A tryptophan on a helix was the most distinctive residue of the site studied here, on a DUF504 domain-containing protein from Candidatus Thermoplasmatota. The binder was a nanobody, numbered sequentially along its chain. All structures were predicted by computer, and each outcome was calculated from the modelled interface rather than measured.

Target sequence: MVFPREVLNELRWHPTRSLDKAEITYEHRGAPGDVQVISGSEIVELGRSFFGTEESKIPYHRIRKIRLLGEKGETDKIWEFSP

Starting nanobody: QVQLQESGGGLVEAGGSLRLSCLGSGLSISNYAMGWFRQAPGKEREFVASIEWSDGATNYADSVKGRFTISRDNAKNTVYLQMSSLKPEDTAVYYCAGAKGSRIDVWGQGTQVTVSS

A model of the two together, with the target as the first chain:
Amino acid sequence: MVFPREVLNELRWHPTRSLDKAEITYEHRGAPGDVQVISGSEIVELGRSFFGTEESKIPYHRIRKIRLLGEKGETDKIWEFSP
Amino acid sequence: QVQLQESGGGLVEAGGSLRLSCLGSGLSISNYAMGWFRQAPGKEREFVASIEWSDGATNYADSVKGRFTISRDNAKNTVYLQMSSLKPEDTAVYYCAGAKGSRIDVWGQGTQVTVSS
């Protein structure tokens, strides 16, 4: 079992992949379907208990899915996480 | 022009210690997540350790946990990798890297570490 923080750090530090090619789906109360989807390119920090964007800090436990995109926009890999 | 310069590499016996340094030049590391990588001959470059700019959160490859410590001194514009209990399989060129956001923006030139048995 891997944790969201580990996946995000692996993508940021991967020599040939990039967090920029990831879509992160996290729980967001009040949004359509109670989720929000952002691009990994919006991430500016990977802290101890949350990741940060310019606008927000989101606890890792709210992450439900990380989808890595290929160069043509196809899905390369998906990680899913239970609440 | 080099923006990250590693130093402190050398030859050391197994069980020994070394401290690597990575000096920023023309670049301030205070807003960068900083990392160390290594590459042994014939192998792919692999992640060793990282330290976050905001809260100092660290990550380590399983192969170095408990033996290596990454740290940073923003006042000296320097990142360190303290290596202890060195093993022959730690032999590699070690690279410093910086990420200001979601991707690595800058790499150092590398410093050779050789651990003899």

On the target, Trp13 lay with Arg5, Asn9 and Arg12 in the helical part of the site, which also included a strand and loop running from Val44 to Phe50. Each step mutated the nanobody and was compared with the reference, the best design so far, which changed only where stated.

## Step 1

D105S replaced a CDR3 aspartate that had no stable contact with the target. The mutation was expected to help and was kept in the new reference. Ser105 made no stable contact either, and although binder Ser54 now packed against target Glu45, the contacts offered no clear explanation.

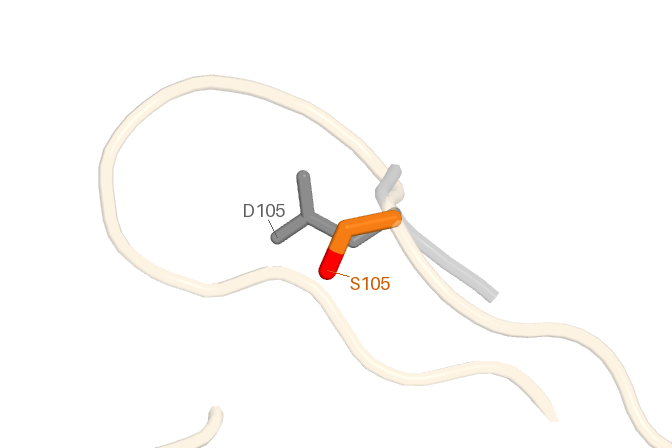
D105S, with no target residue near enough to draw; close-ups show old side chains in gray, new ones in orange and target residues in blue. Throughout, dashed lines are the polar contacts of just the one model drawn; a bond that most other predictions lack is treated as absent in the text.

## Step 2

S50V, D55W and N59D altered CDR2. On the target, Ser50 had packed against and hydrogen-bonded to Trp13, Asp55 had contacted Gly47 and the Arg48 backbone, and Asn59 had hydrogen-bonded to Arg5 and Asn9. The variant was a far poorer predicted binder. It could not be docked reliably, perhaps because three polar contact residues changed at once.

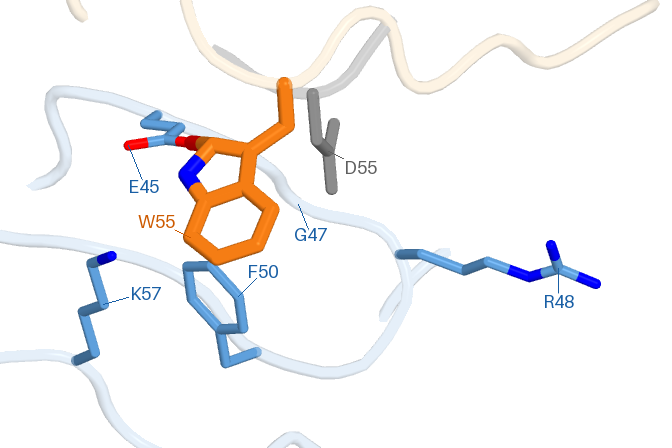
D55W with target Glu45, Gly47, Arg48 and Phe50.

## Step 3

S50I replaced the serine against target Trp13, and K100R a CDR3 lysine without lasting contacts. Together they were predicted to weaken binding greatly. Ile50 packed against target Asn9 and Trp13, but binder Phe47 left Trp13 and binder Asn59 lost both hydrogen bonds, suggesting that the larger side chain displaced its neighbors. Arg100 found no partner.

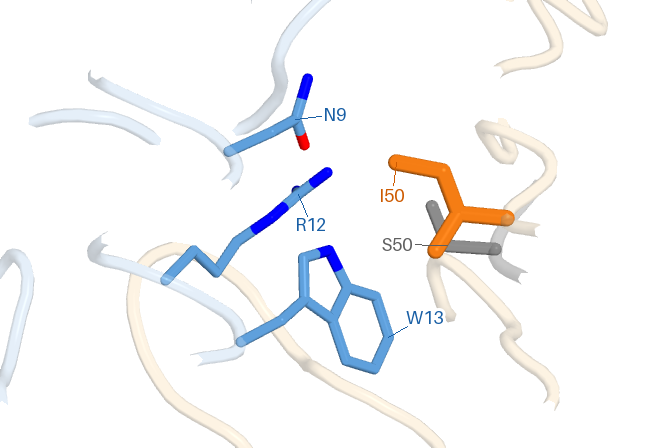
S50I with target Asn9, Arg12 and Trp13.

## Step 4

D55L and G56D changed CDR2 residues beside target Arg48, while G101W replaced a CDR3 glycine whose backbone hydrogen-bonded to target Arg12. This set was expected to hurt severely. No trustworthy complex emerged. Glycine permits close approach and unusual backbone angles, so losing two may have been costly, but no single cause was isolated.

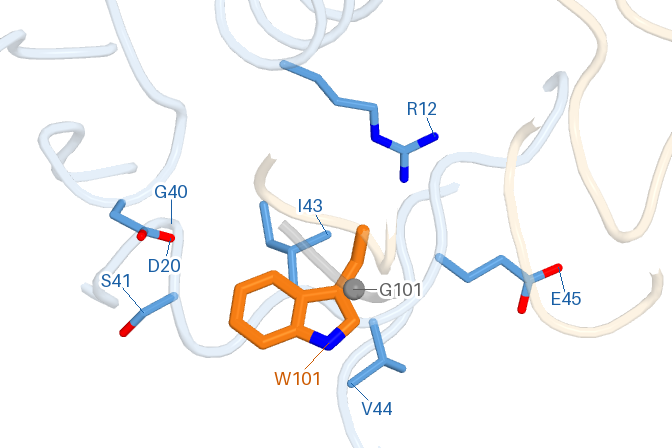
G101W with target Arg12, Ile43, Val44 and Glu45.

## Step 5

W53R removed a CDR2 tryptophan that packed against target Glu45 and hydrogen-bonded to the target Val44 backbone. The mutant was predicted to bind more weakly. Arg53 only grazed those residues, and binder Glu52 and Ser54 stopped packing against Glu45. A broad ring apparently suited this strand better than a flexible positive side chain, despite the nearby negative charge.

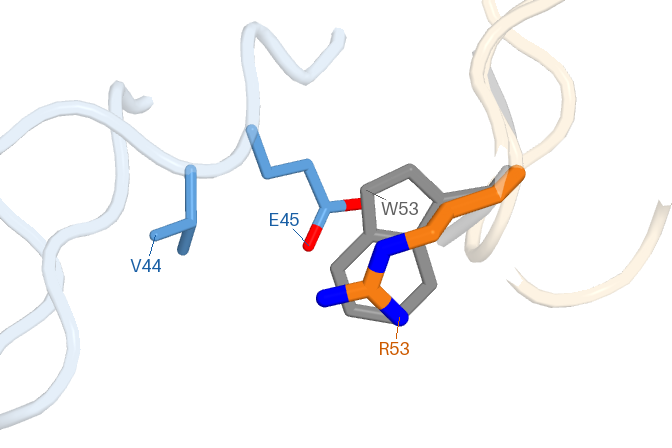
W53R with target Val44 and Glu45.

## Step 6

G56Y replaced a glycine that brushed target Arg48, and K100R a lysine with no stable contact. Predicted affinity was essentially unchanged, so the reference stayed. Tyr56 also only brushed Arg48 and Arg100 remained unpaired, so the added bulk seemed to contribute little.

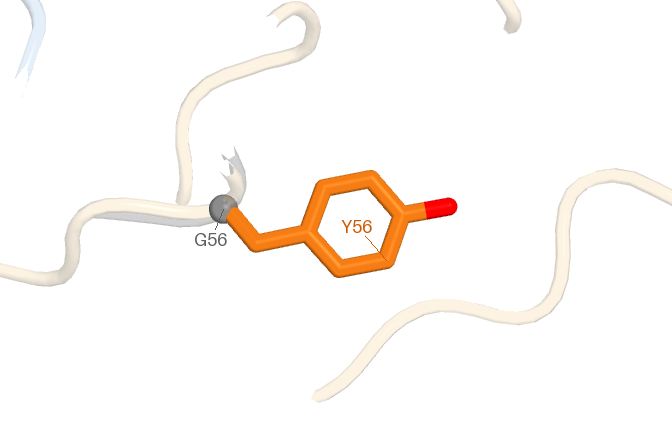
G56Y, with no target residue near enough to draw.

## Step 7

S50I alone exchanged the serine hydrogen-bonded to target Trp13 for a branched hydrocarbon. It was expected to reduce affinity. As in step 3, Ile50 packed against target Asn9 and Trp13 while binder Phe47 and Asn59 lost their packing and hydrogen bonds, respectively. Those losses could now be traced to S50I, and probably outweighed the new packing.

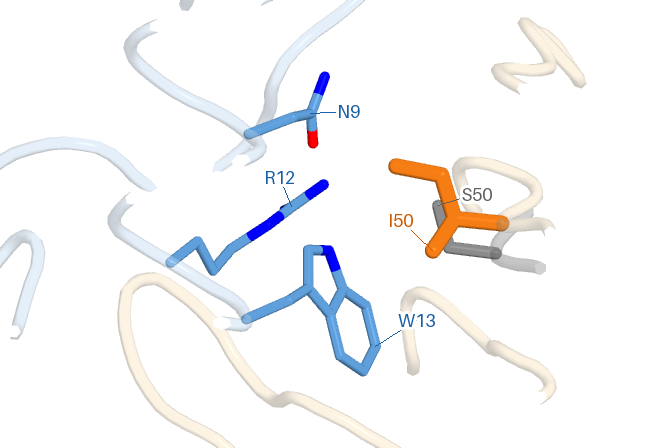
S50I with target Asn9, Arg12 and Trp13.

## Step 8

E52I replaced a CDR2 glutamate that formed a salt bridge with target Arg12, packed against target Glu45 and Leu46, and hydrogen-bonded to the Leu46 backbone. This single mutation was predicted to weaken binding drastically. The binder could no longer be placed with confidence. The carboxylate probably tied the target's helix and strand to one anchor, which isoleucine could not do.

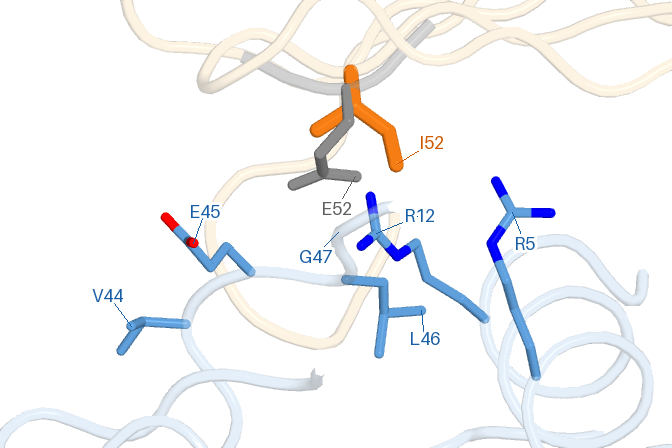
E52I with target Arg12, Glu45 and Leu46.

## Step 9

D55W and A57V enlarged two CDR2 residues that lay against target Gly47 and Arg48. The result was a much poorer predicted binder. Val57 kept the alanine's packing, but Trp55 made only glancing contacts and lost the hydrogen bond to the Arg48 backbone. Binder Thr58 also lost its bond to target Arg5, suggesting that the extra bulk shifted CDR2.

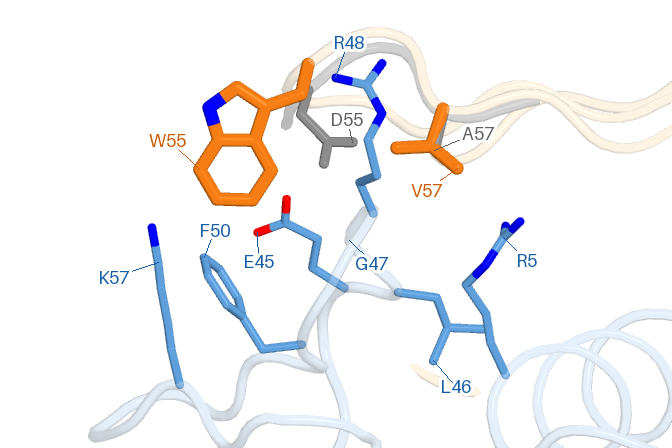
D55W and A57V with target Glu45, Gly47 and Arg48.

## Step 10

G35V replaced a CDR1 glycine that hardly reached target Trp13, and S50I the serine bonded to the same ring. The pair was expected to enhance affinity and joined the reference. Both new side chains packed against Trp13, and Ile50 no longer disturbed binder Phe47 or Asn59. Binder Gly101 gained a backbone hydrogen bond to target Val44, although binder Trp53 lost its own.

Since S50I alone had been expected to hurt, G35V made the difference in this pairing. Valine may have filled a gap beside the ring, letting it settle into a more complete hydrophobic pocket.

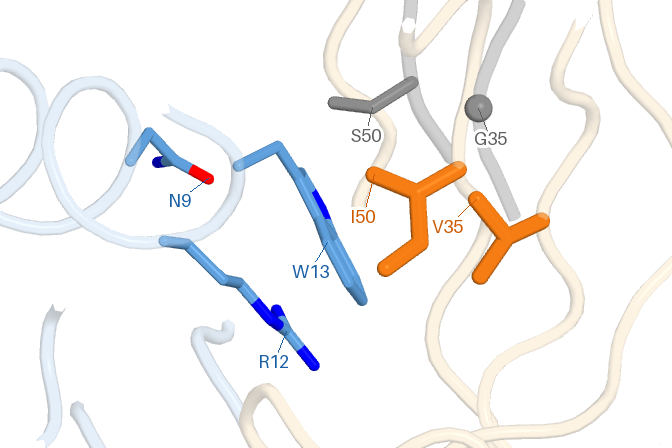
G35V and S50I with target Asn9, Arg12 and Trp13.

## Step 11

S54Q, G56S and A57S changed CDR2. On the target, Ser54 had hydrogen-bonded to Glu45, the Gly56 backbone had bonded to Arg48, and Ala57 had packed against Gly47 and Arg48. The variant was predicted to bind far more weakly. Gln54 and Ser57 made new hydrogen bonds, but the backbones of binder positions 55 and 56 lost theirs to Arg48. The loop's shape may have mattered more than added polar groups.

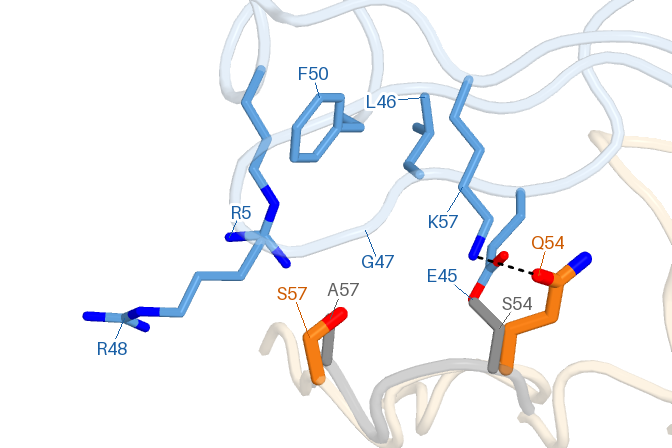
S54Q and A57S with target Glu45, Arg48 and Lys57.

## Step 12

D55S shortened the aspartate that contacted target Gly47, Arg48 and Phe50. G101S and R103F replaced CDR3 residues hydrogen-bonded to target Arg12 and Val44, and to target Ser41, respectively. The combination was expected to reduce affinity sharply. Ser55 bonded to target Glu45 instead, Ser101 kept Arg12 but traded Val44 for Ile43, and Phe103 had no stable contact. Binder Trp53 and Ser54 also lost contacts with Glu45, suggesting a looser hold on the strand.

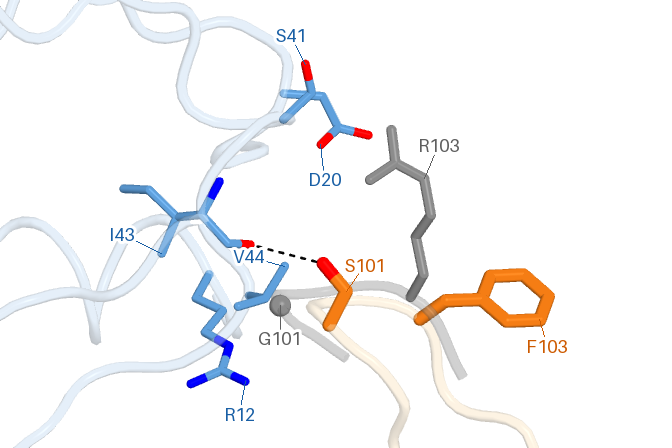
G101S and R103F with target Arg12, Ser41, Ile43 and Val44.

## Step 13

A33V enlarged a CDR1 alanine that grazed target Arg12. S54D and R103I replaced residues hydrogen-bonded to target Glu45 and the target Ser41 backbone, respectively. These mutations were expected to hurt badly. Modelling gave no reliable arrangement. Repulsion between Asp54 and Glu45 was one plausible but untested cause.

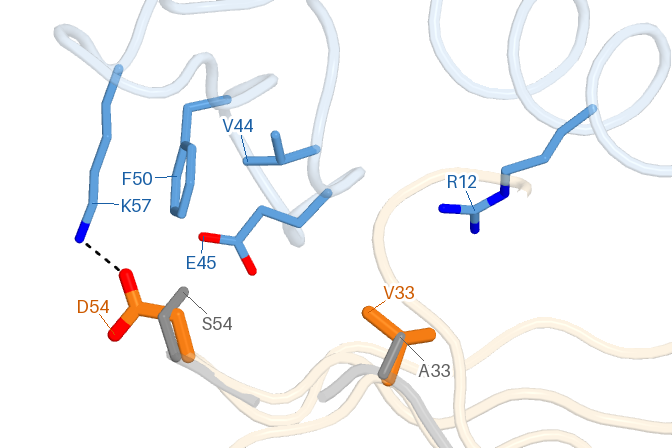
A33V and S54D with target Arg12, Val44 and Glu45.

## Step 14

W53F shrank the ring lying on target Val44 and Glu45, and D55E lengthened the aspartate beside target Gly47, Arg48 and Phe50. Though conservative, the pair was predicted to weaken binding. Phe53 packed against Glu45 alone, and Glu55 lost Gly47 and the side-chain bond to the Arg48 backbone. Side-chain size probably mattered at one or both positions.

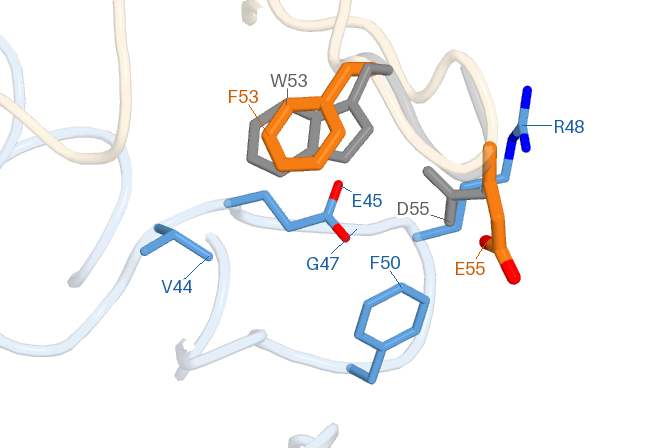
W53F and D55E with target Val44, Glu45, Arg48 and Phe50.

## Step 15

In CDR3, A99Q and I104V replaced residues packed against target Trp13, and S102G removed a hydroxyl bonded to target Asp20. The design was a poorer predicted binder. None of the new residues made firm contact, and binder Gly101 lost both backbone hydrogen bonds, consistent with a displaced loop.

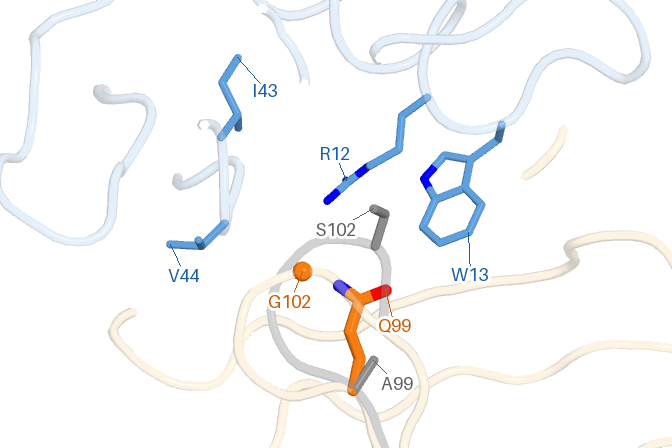
A99Q and S102G with target Arg12, Trp13 and Val44, the old binder superimposed on the new pose.

## Step 16

W53R and S54T changed the two residues that packed against and hydrogen-bonded to target Glu45, respectively. They were expected to reduce affinity. Thr54 kept the bond and added packing, whereas Arg53 had no lasting contact. Given step 5, loss of the ring was the likelier cause.

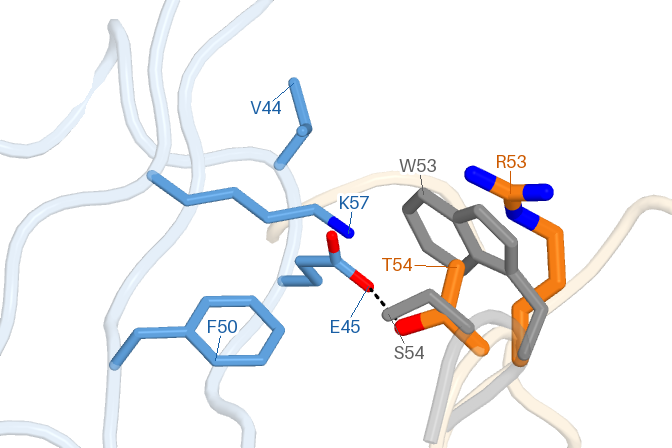
W53R and S54T with target Val44 and Glu45.

## Step 17

S54N replaced the serine bonded to target Glu45, and R103L the arginine bonded to the target Ser41 backbone. Much weaker binding was predicted. Asn54 kept its hydrogen bond and added packing, while Leu103 lost contact. Leucine's inability to donate a side-chain hydrogen bond may have contributed, but the contacts did not explain so large a drop.

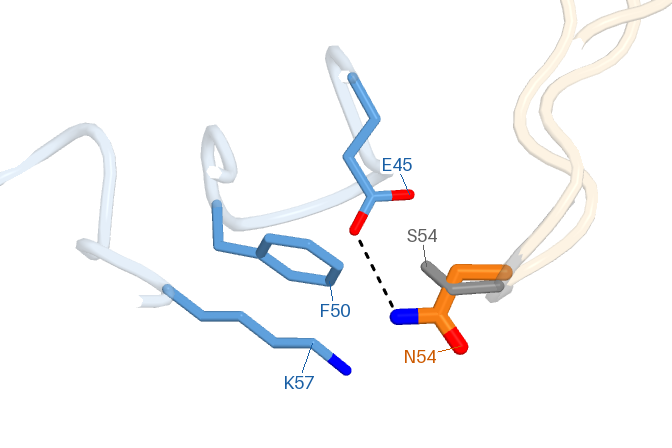
S54N with target Glu45, Phe50 and Lys57.

## Step 18

A33G and K100R replaced residues that only grazed target Arg12 and Val44, respectively, and G56Y the glycine whose backbone bonded to target Arg48. The trio was predicted to strengthen binding and became the reference. Arg100 formed a salt bridge with target Glu54, while Gly33 had no stable contact and Tyr56 merely brushed Arg48. Binder Ser54 and Asp55 gained contacts, and binder Ile104 left target Trp13.

The salt bridge was a plausible contributor. It had not formed in step 6, but both A33G and the reference differed here, so no mutation could be credited alone.

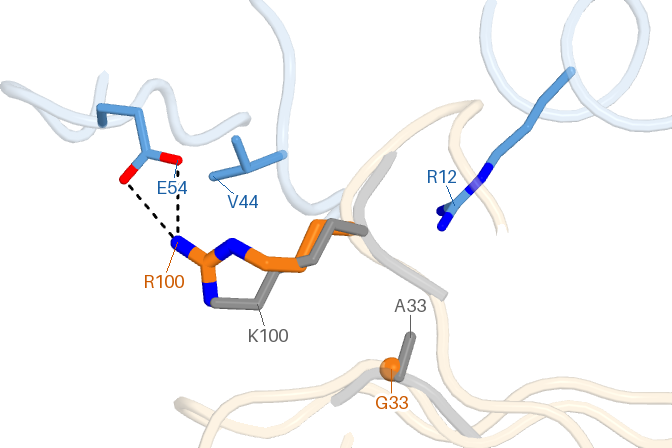
A33G and K100R with target Arg12, Val44 and Glu54.

## Final design and target preferences

The best design came from step 18 and carried A33G, G35V, S50I, G56Y, K100R and D105S. It had a confidently modelled interface and was a far better predicted binder than the start.

Final nanobody: QVQLQESGGGLVEAGGSLRLSCLGSGLSISNYGMVWFRQAPGKEREFVAIIEWSDYATNYADSVKGRFTISRDNAKNTVYLQMSSLKPEDTAVYYCAGARGSRISVWGQGTQVTVSS

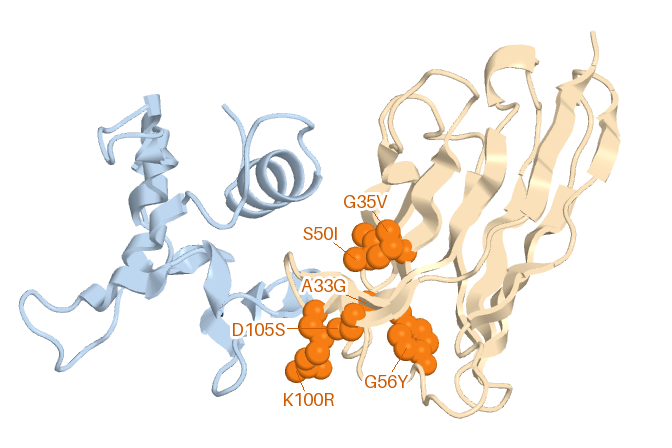
The final complex, with the target pale blue, the binder pale orange and side chains differing from the start as orange spheres.

The predictions favored a hydrophobic pocket around target Trp13, built from binder Val35, Phe37, Phe47 and Ile50. They also favored binder Glu52, whose carboxylate linked target Arg12 to the Leu46 backbone, and the broad ring of binder Trp53 over target Val44 and Glu45. On evidence from combined mutations only, they favored a small hydrogen-bond donor at binder position 54, Asp55 and Ala57 against the target's Gly47–Arg48 loop, Gly101 for backbone bonding, and Arg100 facing target Glu54.

The clearest choices to avoid in the binder were isoleucine at 52, arginine at 53, and Ile50 without Val35. Every variant that replaced binder Ser54, Asp55, Gly101 or Arg103 was also a poorer predicted binder, although none of those positions was changed alone.